The target was the protein activator of interferon-induced protein kinase EIF2AK2, or a single domain of it. The site covered one face of its last helix, the neighbouring strands and the end of the chain.

Target sequence: MQSTPFSGFCSLGKMITAKPGKTPIQVLHEYGMKTKNIPVYECERSDVQIHVPTFTFRVTVGDITCTGEGTSKKLAKHRAAEAAIHILKANASI

Starting antibody Fv: VH: EVQLQQSGPELVKPGASVKISCKASGYTITNHFMNWVKQSHGKNLEWIGLINPARGRTRYNQKFKGKATLTVDKSSRTAYMELLSLTSEDSAVYYCARDKNHSYVFDVWGAGTTVTVSS VL: DIQMTQTTSSLSASLGDRVTISCRASQDILFLLHWYQQKPDGTVNLLIFYARRLGSGVPSRFSGSGSGTDYSLTISNLEQEDIATYFCQQVLSVPLTFGGGTKLEIK

Predicted complex (target, then binder):
């Protein structure tokens, strides 16, 4: 990859936020494909064996690791991706 | 081995300026943001802002725009914060803190620099 | 600005106790919350990041919990070295903001 994946076209910050109708997981995936930092999701903890299910997922994108929780795996992954997007968007201008 | 060495205490008069330093060692400074934090009266922590040493770009807490200026000298691996037009409200301990790989996790802190503004 | 509230400013506990310190955000912060320990000499250490992840070299008696607006730091089996002030911090949005701190003393 060249020094800037989107040189002369679209800023990474605009790409991470610009797609109405896309889920945070889709937005993060597209960002990862363009920056060659594919998101990796790992189940960190699950409390299904005792009471109401709670899933915790960790997403790693480059050097950033974020966590999300939910009553389903999909919701937990969704929230982890949301957190990562906030960090990545904040970094785009600096 | 990762260390942030801050300059010593400063006693300054109202209206003056002060520039405090934070020398980084044991890591590649361009891979991490450098943050600055104010601690008033040994308790309240306030984030002042950050600088990306790779690009020189900064982000400030709006409260500190016009008060604080963040710079970095890559060759000496030293970050600086200059405080302008000092008043007694600027008396505090100031910390630099390394941001873990641009993640906003302050994983290494300096020991702090005490600034005392007295007339 | 996102306000972080630690309603307990000071608490005392005995060696070996389990202690829980609370932190509340003025809005959902999506687990973007860290815990720091400030020793009496002013030394600041990262304890927990992203609500639940243990910082490097931090003893496992420290743990983080919570979600949404309500988060907690738990210290199990309290030790003398845990005398410190504990701060939470949100990093969802600028300005990054800290709670007011909770000072822990051993009685």
């Amino acid at each position: 990859m060249q020094s800037t994946p989107f040189s002369g076209f679209c800023s990474l910050g605009k790409m991470i936020t610009a797609k109405p109708g896309k889920t945070p997981i889709q937005v993060l995936h597209e960002y990862g494909m363009k920056t060659k930092n594919i998101p990796v999701y790992e189940c960190e903890r699950s409390d299904v064996q005792i009471h109401v299910p709670t899933f915790t997922f960790r997403v790693t994108v480059g050097d950033i690791t974020c966590t999300g929780e939910g009553t389903s795996k999909k919701l937990a992954k969704h929230r982890a991706a949301e957190a990562a997007i906030h960090i990545l968007k904040a970094n785009a201008s600096i | 081995e990762v260390q942030l060495q801050q300059s010593g205490p400063e006693l300054v008069k109202p209206g003056a300026s002060v520039k405090i330093s934070c020398k980084a060692s044991g890591y590649t400074i361009t891979n991490h943001f450098m943050n600055w934090v104010k601690q008033s009266h040994g308790k309240n922590l306030e984030w002042i802002g950050l600088i990306n040493p790779a690009r020189g770009r900064t982000r400030y807490n709006q409260k500190f725009k016009g008060k604080a200026t963040l710079t970095v000298d890559k060759s000496s691996r030293t970050a600086y914060m200059e405080l302008l037009s000092l008043t007694s409200e600027d008396s505090a301990v100031y910390y630099c803190a390394r941001d873990k790989n641009h993640s906003y996790v302050f994983d290494v802190w300096g020991a702090g620099t005490t600034v005392t503004v007295s007339s | 600005d996102i306000q972080m509230t630690q309603t307990t400013s000071s608490l005392s506990a005995s060696l070996g106790d389990r202690v829980t310190i609370s932190c509340r955000a003025s809005q959902d912060i999506l687990f973007l919350l860290h815990w720091y320990q400030q020793k009496p000499d002013g030394t600041v250490n990262l304890l927990i990041f992203y609500a639940r992840r243990l910082g490097s070299g931090v003893p496992s008696r420290f743990s983080g919990s919570g979600s949404g607006t309500d988060y907690s730091l738990t210290i199990s089996n309290l030790e003398q070295e845990d005398i410190a002030t504990y701060f939470c911090q949100q990093v969802l949005s600028v300005p990054l903001t800290f709670g007011g701190g909770t000072k822990l003393e051993i009685k």

Numbering runs sequentially along each chain; antibody residues are marked VH or VL, and unmarked residues belong to the target. All structures and binding effects were computed, and none was checked by experiment.

The first mutant, VL R52→W, replaced a CDR-L2 arginine that formed a salt bridge with target E69. It was predicted to bind worse than the starting design. Tryptophan lay against E44 instead, probably a poor exchange for a charge pair on this acidic patch.

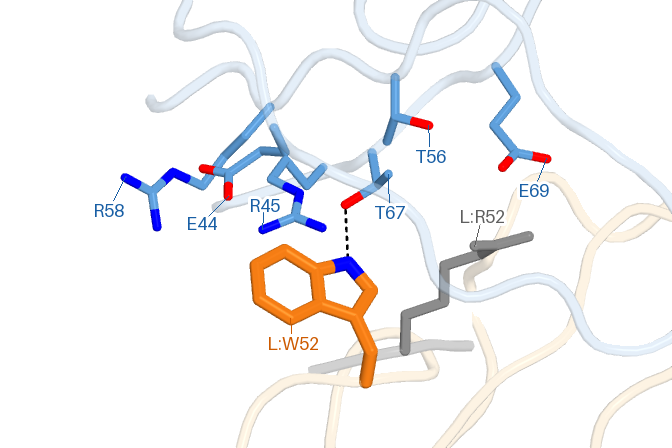
VL R52→W near target E44 and E69, with the old side chain gray, the new one orange and target residues blue. The close-ups each come from a single predicted structure, whose polar contacts are dashed; the description keeps to bonds found in a majority of the models.

VH F33→Y + VH S103→N changed a CDR-H1 ring resting on N91 and I94 and a CDR-H3 serine that grazed I64 and I87. Predicted binding improved, and this became the current lead. Tyrosine kept the packing and added a hydrogen bond to N91, while asparagine only brushed I87. The hydroxyl was a plausible cause, but neither mutation was tested alone.

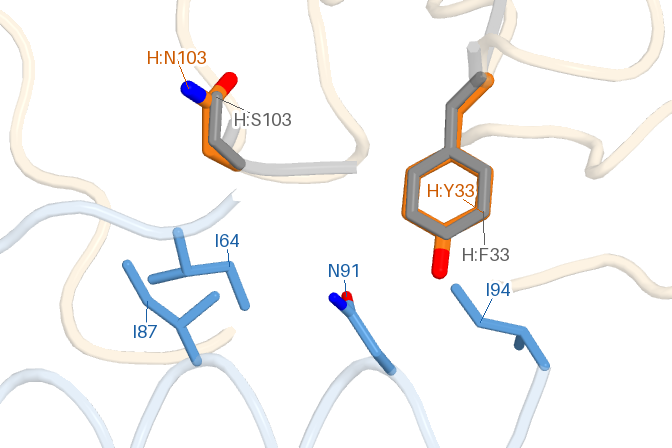
VH F33→Y + VH S103→N with target I64, I87, N91 and I94.

VH L50→F enlarged a CDR-H2 leucine that packed against I94. The mutant was predicted to bind far worse, and no reliable pose emerged. The ring may have been too bulky for the space around I94.

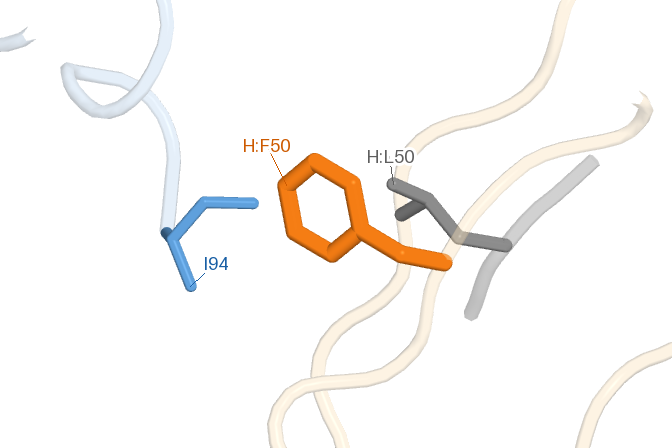
VH L50→F beside target I94.

VH L50→P put proline in place of the same I94 contact. Binding was again predicted to be worse than in the current lead. Proline still touched I94, but VH Y33 lost N91 and CDR-H3 shifted its contacts around D63 and T65, suggesting that the constrained backbone disturbed neighbouring loops.

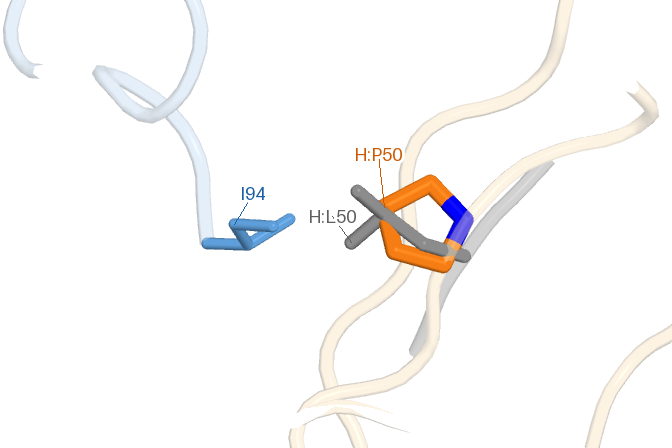
VH L50→P beside target I94, with the old binder laid onto the new pose.

VH T58→D altered a CDR-H2 threonine that scarcely reached I94. Predicted binding was essentially unchanged. Aspartate stayed equally peripheral, which probably made its charge unimportant.

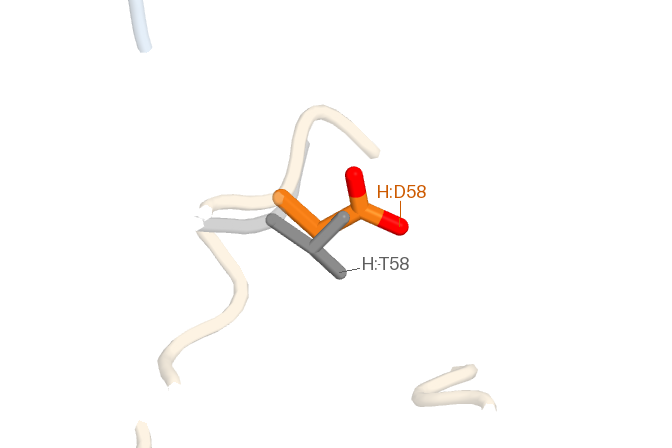
VH T58→D, with no target residue close enough to draw.

In CDR-H3, VH H102→N + VH Y104→L replaced a histidine whose backbone bonded to N91 and a tyrosine that covered I87 and A90 and hydrogen-bonded to N91. The pair was predicted to bind worse. The backbone bond survived, but leucine hardly reached the helix, and the bonds from VH Y33 to N91 and VH R59 to S93 disappeared. Losing the tyrosine was the likelier cause, though the pair could not establish that.

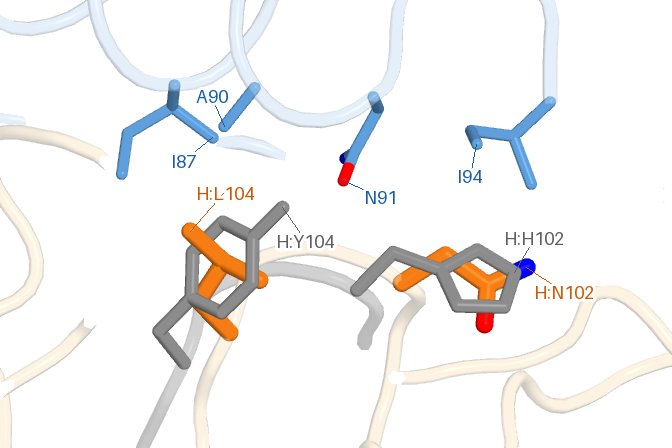
VH H102→N + VH Y104→L with target I87, A90, N91 and I94.

VL R53→K exchanged a CDR-L2 arginine that paired with E44 while lying near the like-charged R58. The prediction hardly moved. Lysine reproduced both interactions, so either positive side chain seemed to serve.

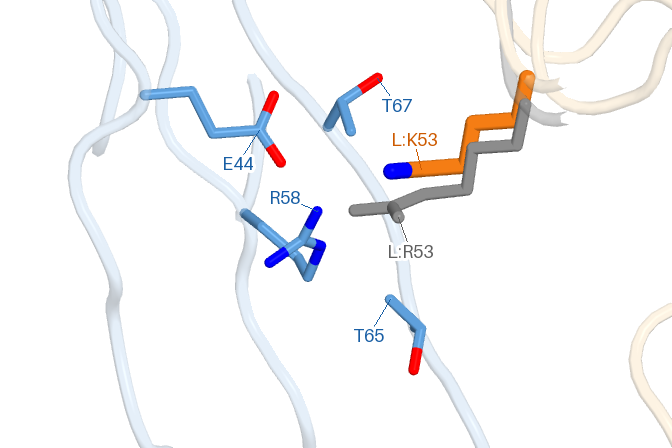
VL R53→K near target E44 and R58.

VH L50→V shortened the leucine against I94. This mutant was predicted to bind about as well as the current lead. Valine kept the contact; VH H102 gained a bond to D63, while some helix contacts were lost. The position apparently accepted a modest aliphatic side chain more readily than a ring.

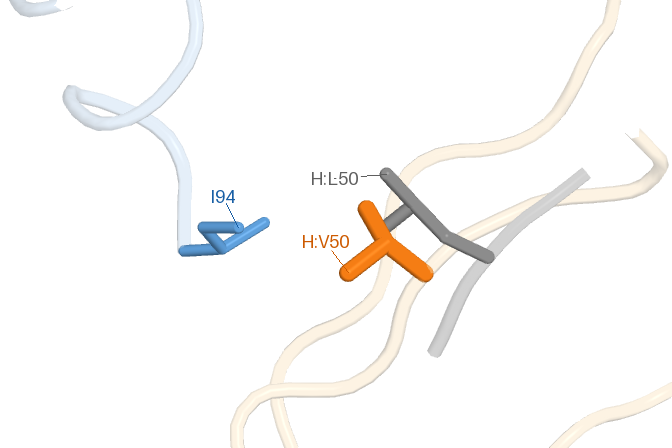
VH L50→V next to target I94.

VH Y104→I changed, on its own, the tyrosine touching I87, A90 and N91. Worse binding was predicted. Isoleucine retained only I87, and VH Y33 also lost its bond to N91. An aliphatic side chain seemed unable to replace the ring's reach and its hydroxyl.

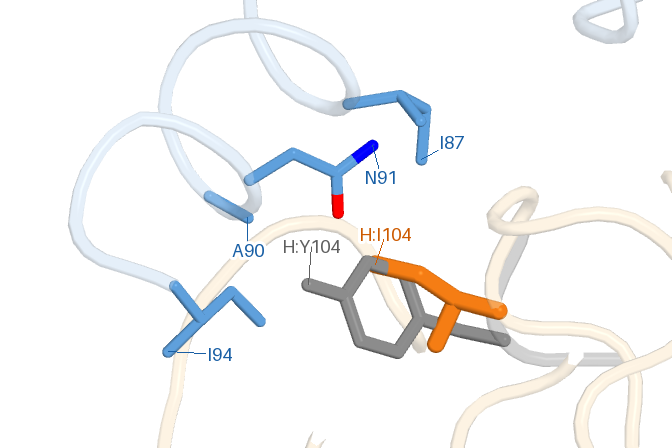
VH Y104→I with target I87, A90, N91 and I94.

VL F31→R replaced a CDR-L1 phenylalanine lying over G68 and E69. It was predicted to bind better and became the current lead. Arginine formed a salt bridge with E69, and VH R57 gained a bond to the S93 backbone. An exposed carboxylate probably suited a positive partner better than a nonpolar ring.

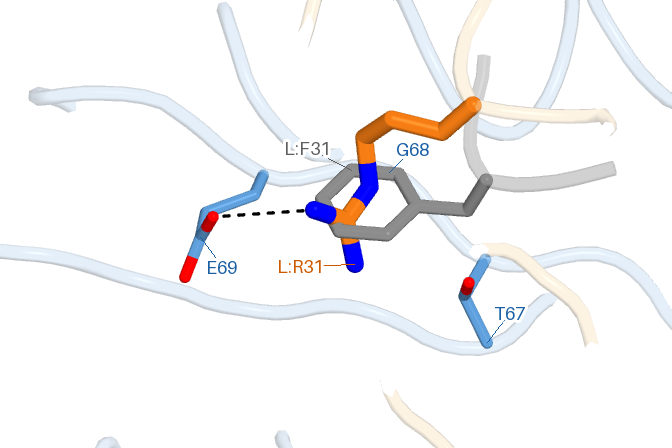
VL F31→R near target T67, G68 and E69.

VL L30→K changed the adjacent leucine, which packed on E82. Predicted binding was far worse, even though lysine made a salt bridge with E82 and touched H86. VL L32 lost I87, VL Y50 lost T65, and VL R31 came near the positive R79. The new charge pair may have cost the surrounding loops their fit.

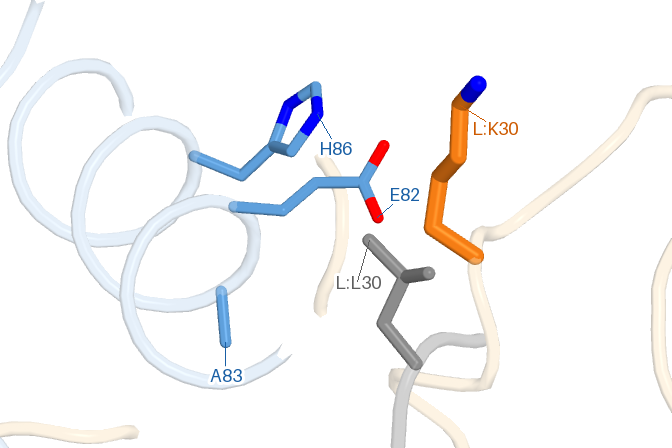
VL L30→K with target E82, A83 and H86.

VH N101→S shortened a CDR-H3 asparagine in faint contact with D63 and I64. No real difference in binding was predicted. Serine packed on D63 and bonded to its backbone, but VH R57 lost its bond to S93, perhaps cancelling the gain.

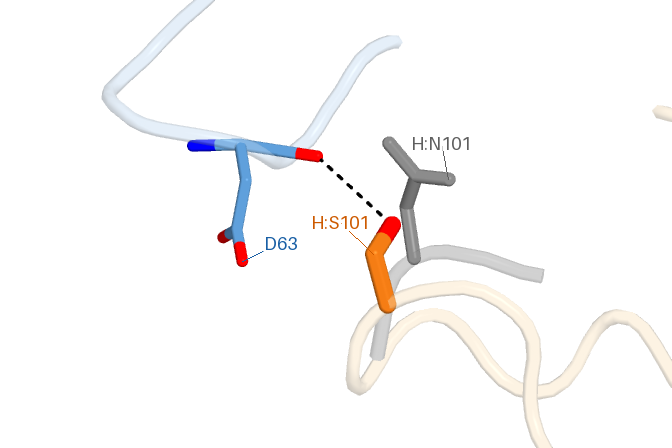
VH N101→S beside target D63.

VH Y33→S removed the ring that packed on N91 and I94 and hydrogen-bonded to N91. The mutant was predicted to bind much worse. Serine only skimmed I94, and VH R55, VH R59 and VH Y104 each lost hold of part of the site. A hydroxyl seemed of little use without a ring to position it and fill the space.

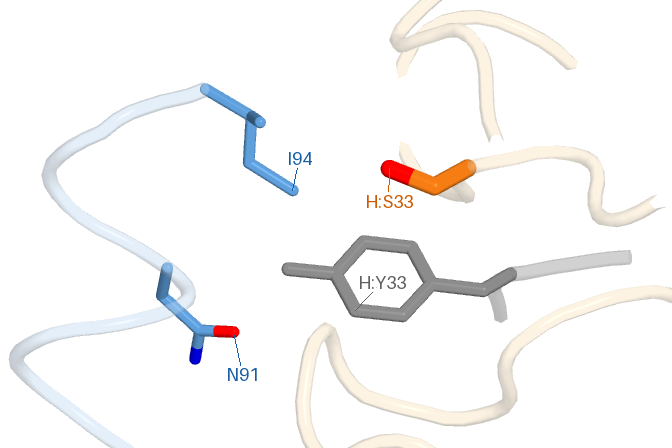
VH Y33→S with target N91 and I94.

VH Y104→G + VL L32→A stripped back the tyrosine on I87, A90 and N91 and a CDR-L1 leucine on A83 and I87. Predicted binding fell steeply, and the complex could not be modelled with confidence. Both mutations removed nonpolar cover from the helix, a likely cause, although their shares could not be separated.

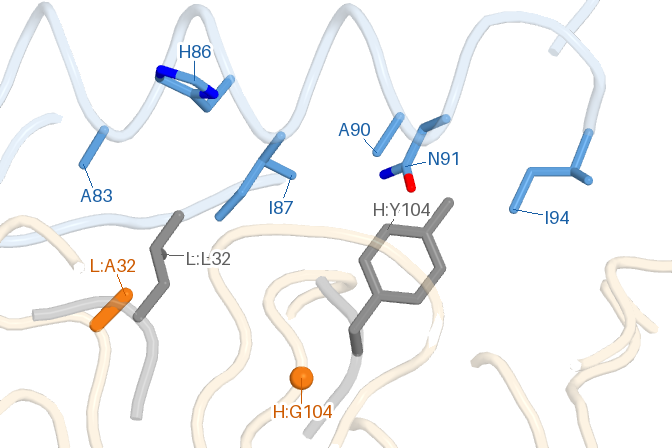
VH Y104→G + VL L32→A along the target helix, including A83, I87, A90 and N91.

VL L32→F enlarged that leucine on A83 and I87. It too was predicted to bind far worse. Phenylalanine kept those contacts and added H86, but VL L30 lost E82, VL Y50 lost T65 and C66, and VL R31 approached R79. The extra bulk probably displaced the light-chain loops.

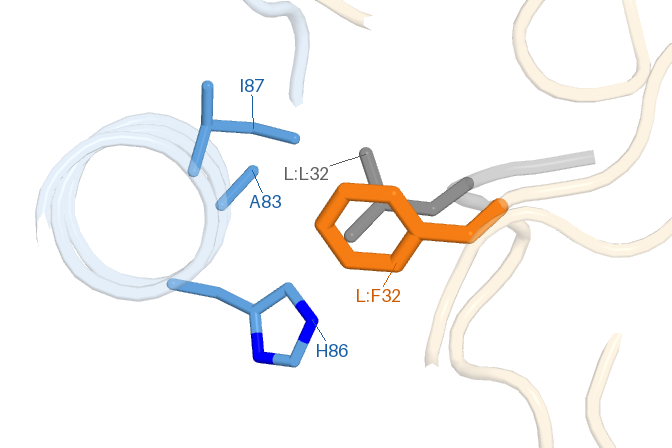
VL L32→F against target A83, H86 and I87.

VH R57→Y + VH N101→Y replaced a CDR-H2 arginine that packed on I94 and bonded to the S93 backbone, along with the asparagine grazing D63 and I64. The prediction was for worse binding. VH Y57 kept only the packing, while VH Y101 lay on T65 and made a backbone-to-backbone bond with it. VH Y33 lost N91 and VH N52 lost its bond to I94, so gains on the strand may have come at the expense of the helix end. Neither mutation could be blamed individually.

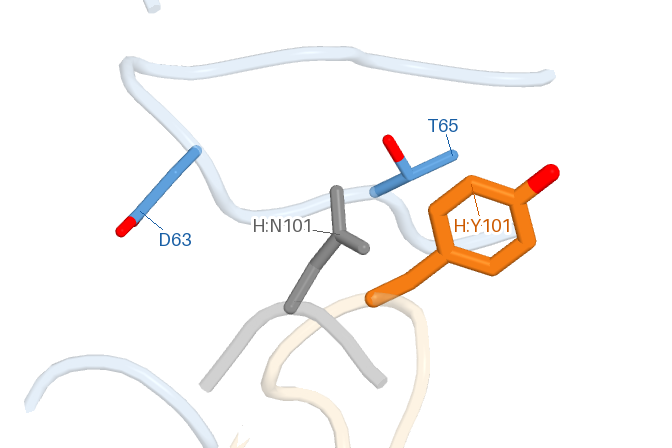
VH N101→Y near target D63 and T65.

VL Y50→N changed a CDR-L2 tyrosine packed on T65 and C66. The mutant was predicted to bind better and became the current lead. Asparagine bonded to the T65 backbone, as did VH N103, although VH R57 lost its bond to S93. A small amide probably matched the exposed strand backbone better than a large ring.

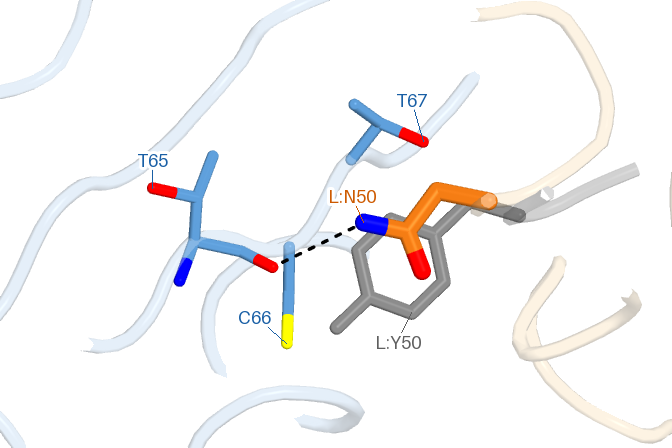
VL Y50→N with target T65, C66 and T67.

VH H102→R + VH F106→L changed a histidine bonded to D63 and, through its backbone, to N91, plus a CDR-H3 phenylalanine with no stable target contact. Predicted binding stayed level, and the current lead was kept. Arginine retained only the backbone bond, and leucine remained off the interface. VH L50 lost I94 and VH R59 lost A90, so the contacts did not explain the lack of change.

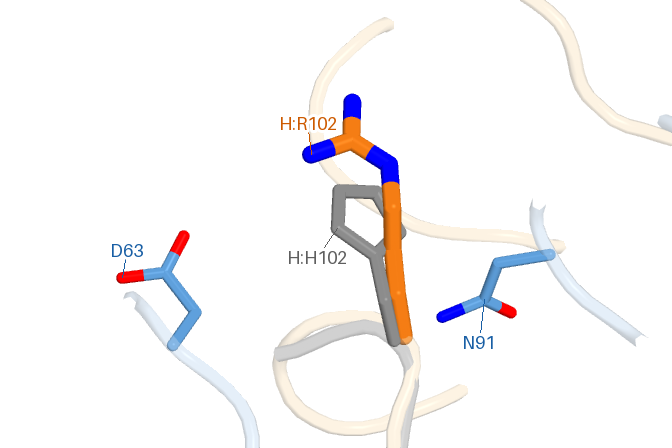
VH H102→R near target D63 and N91.

The best design overall carried VH F33→Y + VH S103→N + VL F31→R + VL Y50→N. It was predicted to bind far better than the start, with a confidently modelled interface.

Final design: VH: EVQLQQSGPELVKPGASVKISCKASGYTITNHYMNWVKQSHGKNLEWIGLINPARGRTRYNQKFKGKATLTVDKSSRTAYMELLSLTSEDSAVYYCARDKNHNYVFDVWGAGTTVTVSS VL: DIQMTQTTSSLSASLGDRVTISCRASQDILRLLHWYQQKPDGTVNLLIFNARRLGSGVPSRFSGSGSGTDYSLTISNLEQEDIATYFCQQVLSVPLTFGGGTKLEIK

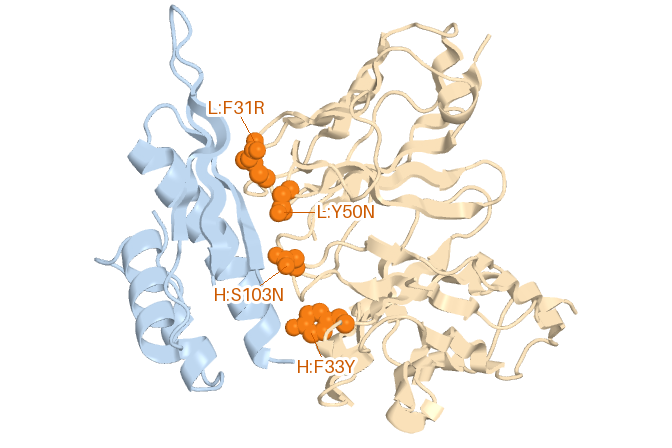
The whole final complex, with the target pale blue, the binder pale orange and side chains that differ from the start as orange spheres.

The predictions favored tyrosines at VH 33 and VH 104, which packed on the helix end and hydrogen-bonded to N91. Target I94 was best met by a modest aliphatic residue at VH 50, with VH N52, VH R55 and VH R59 bonding to the nearby backbone. Leucines suited VL 30 and VL 32, against E82, A83 and I87.

On the strands, the models preferred polar partners: asparagine at VL 50 for the T65 backbone, joined there by VH N103, arginine at VL 31 for E69, and arginine or lysine at VL 53 for E44. VL R52 was preferred over tryptophan early on, though in the final model it lay near R45 and no longer paired with E69.

The predictions argued against shrinking either tyrosine, placing phenylalanine at VH 50 or VL 32, introducing proline at VH 50, or putting lysine at VL 30. A new contact was no guarantee of better predicted binding when neighbouring residues lost theirs.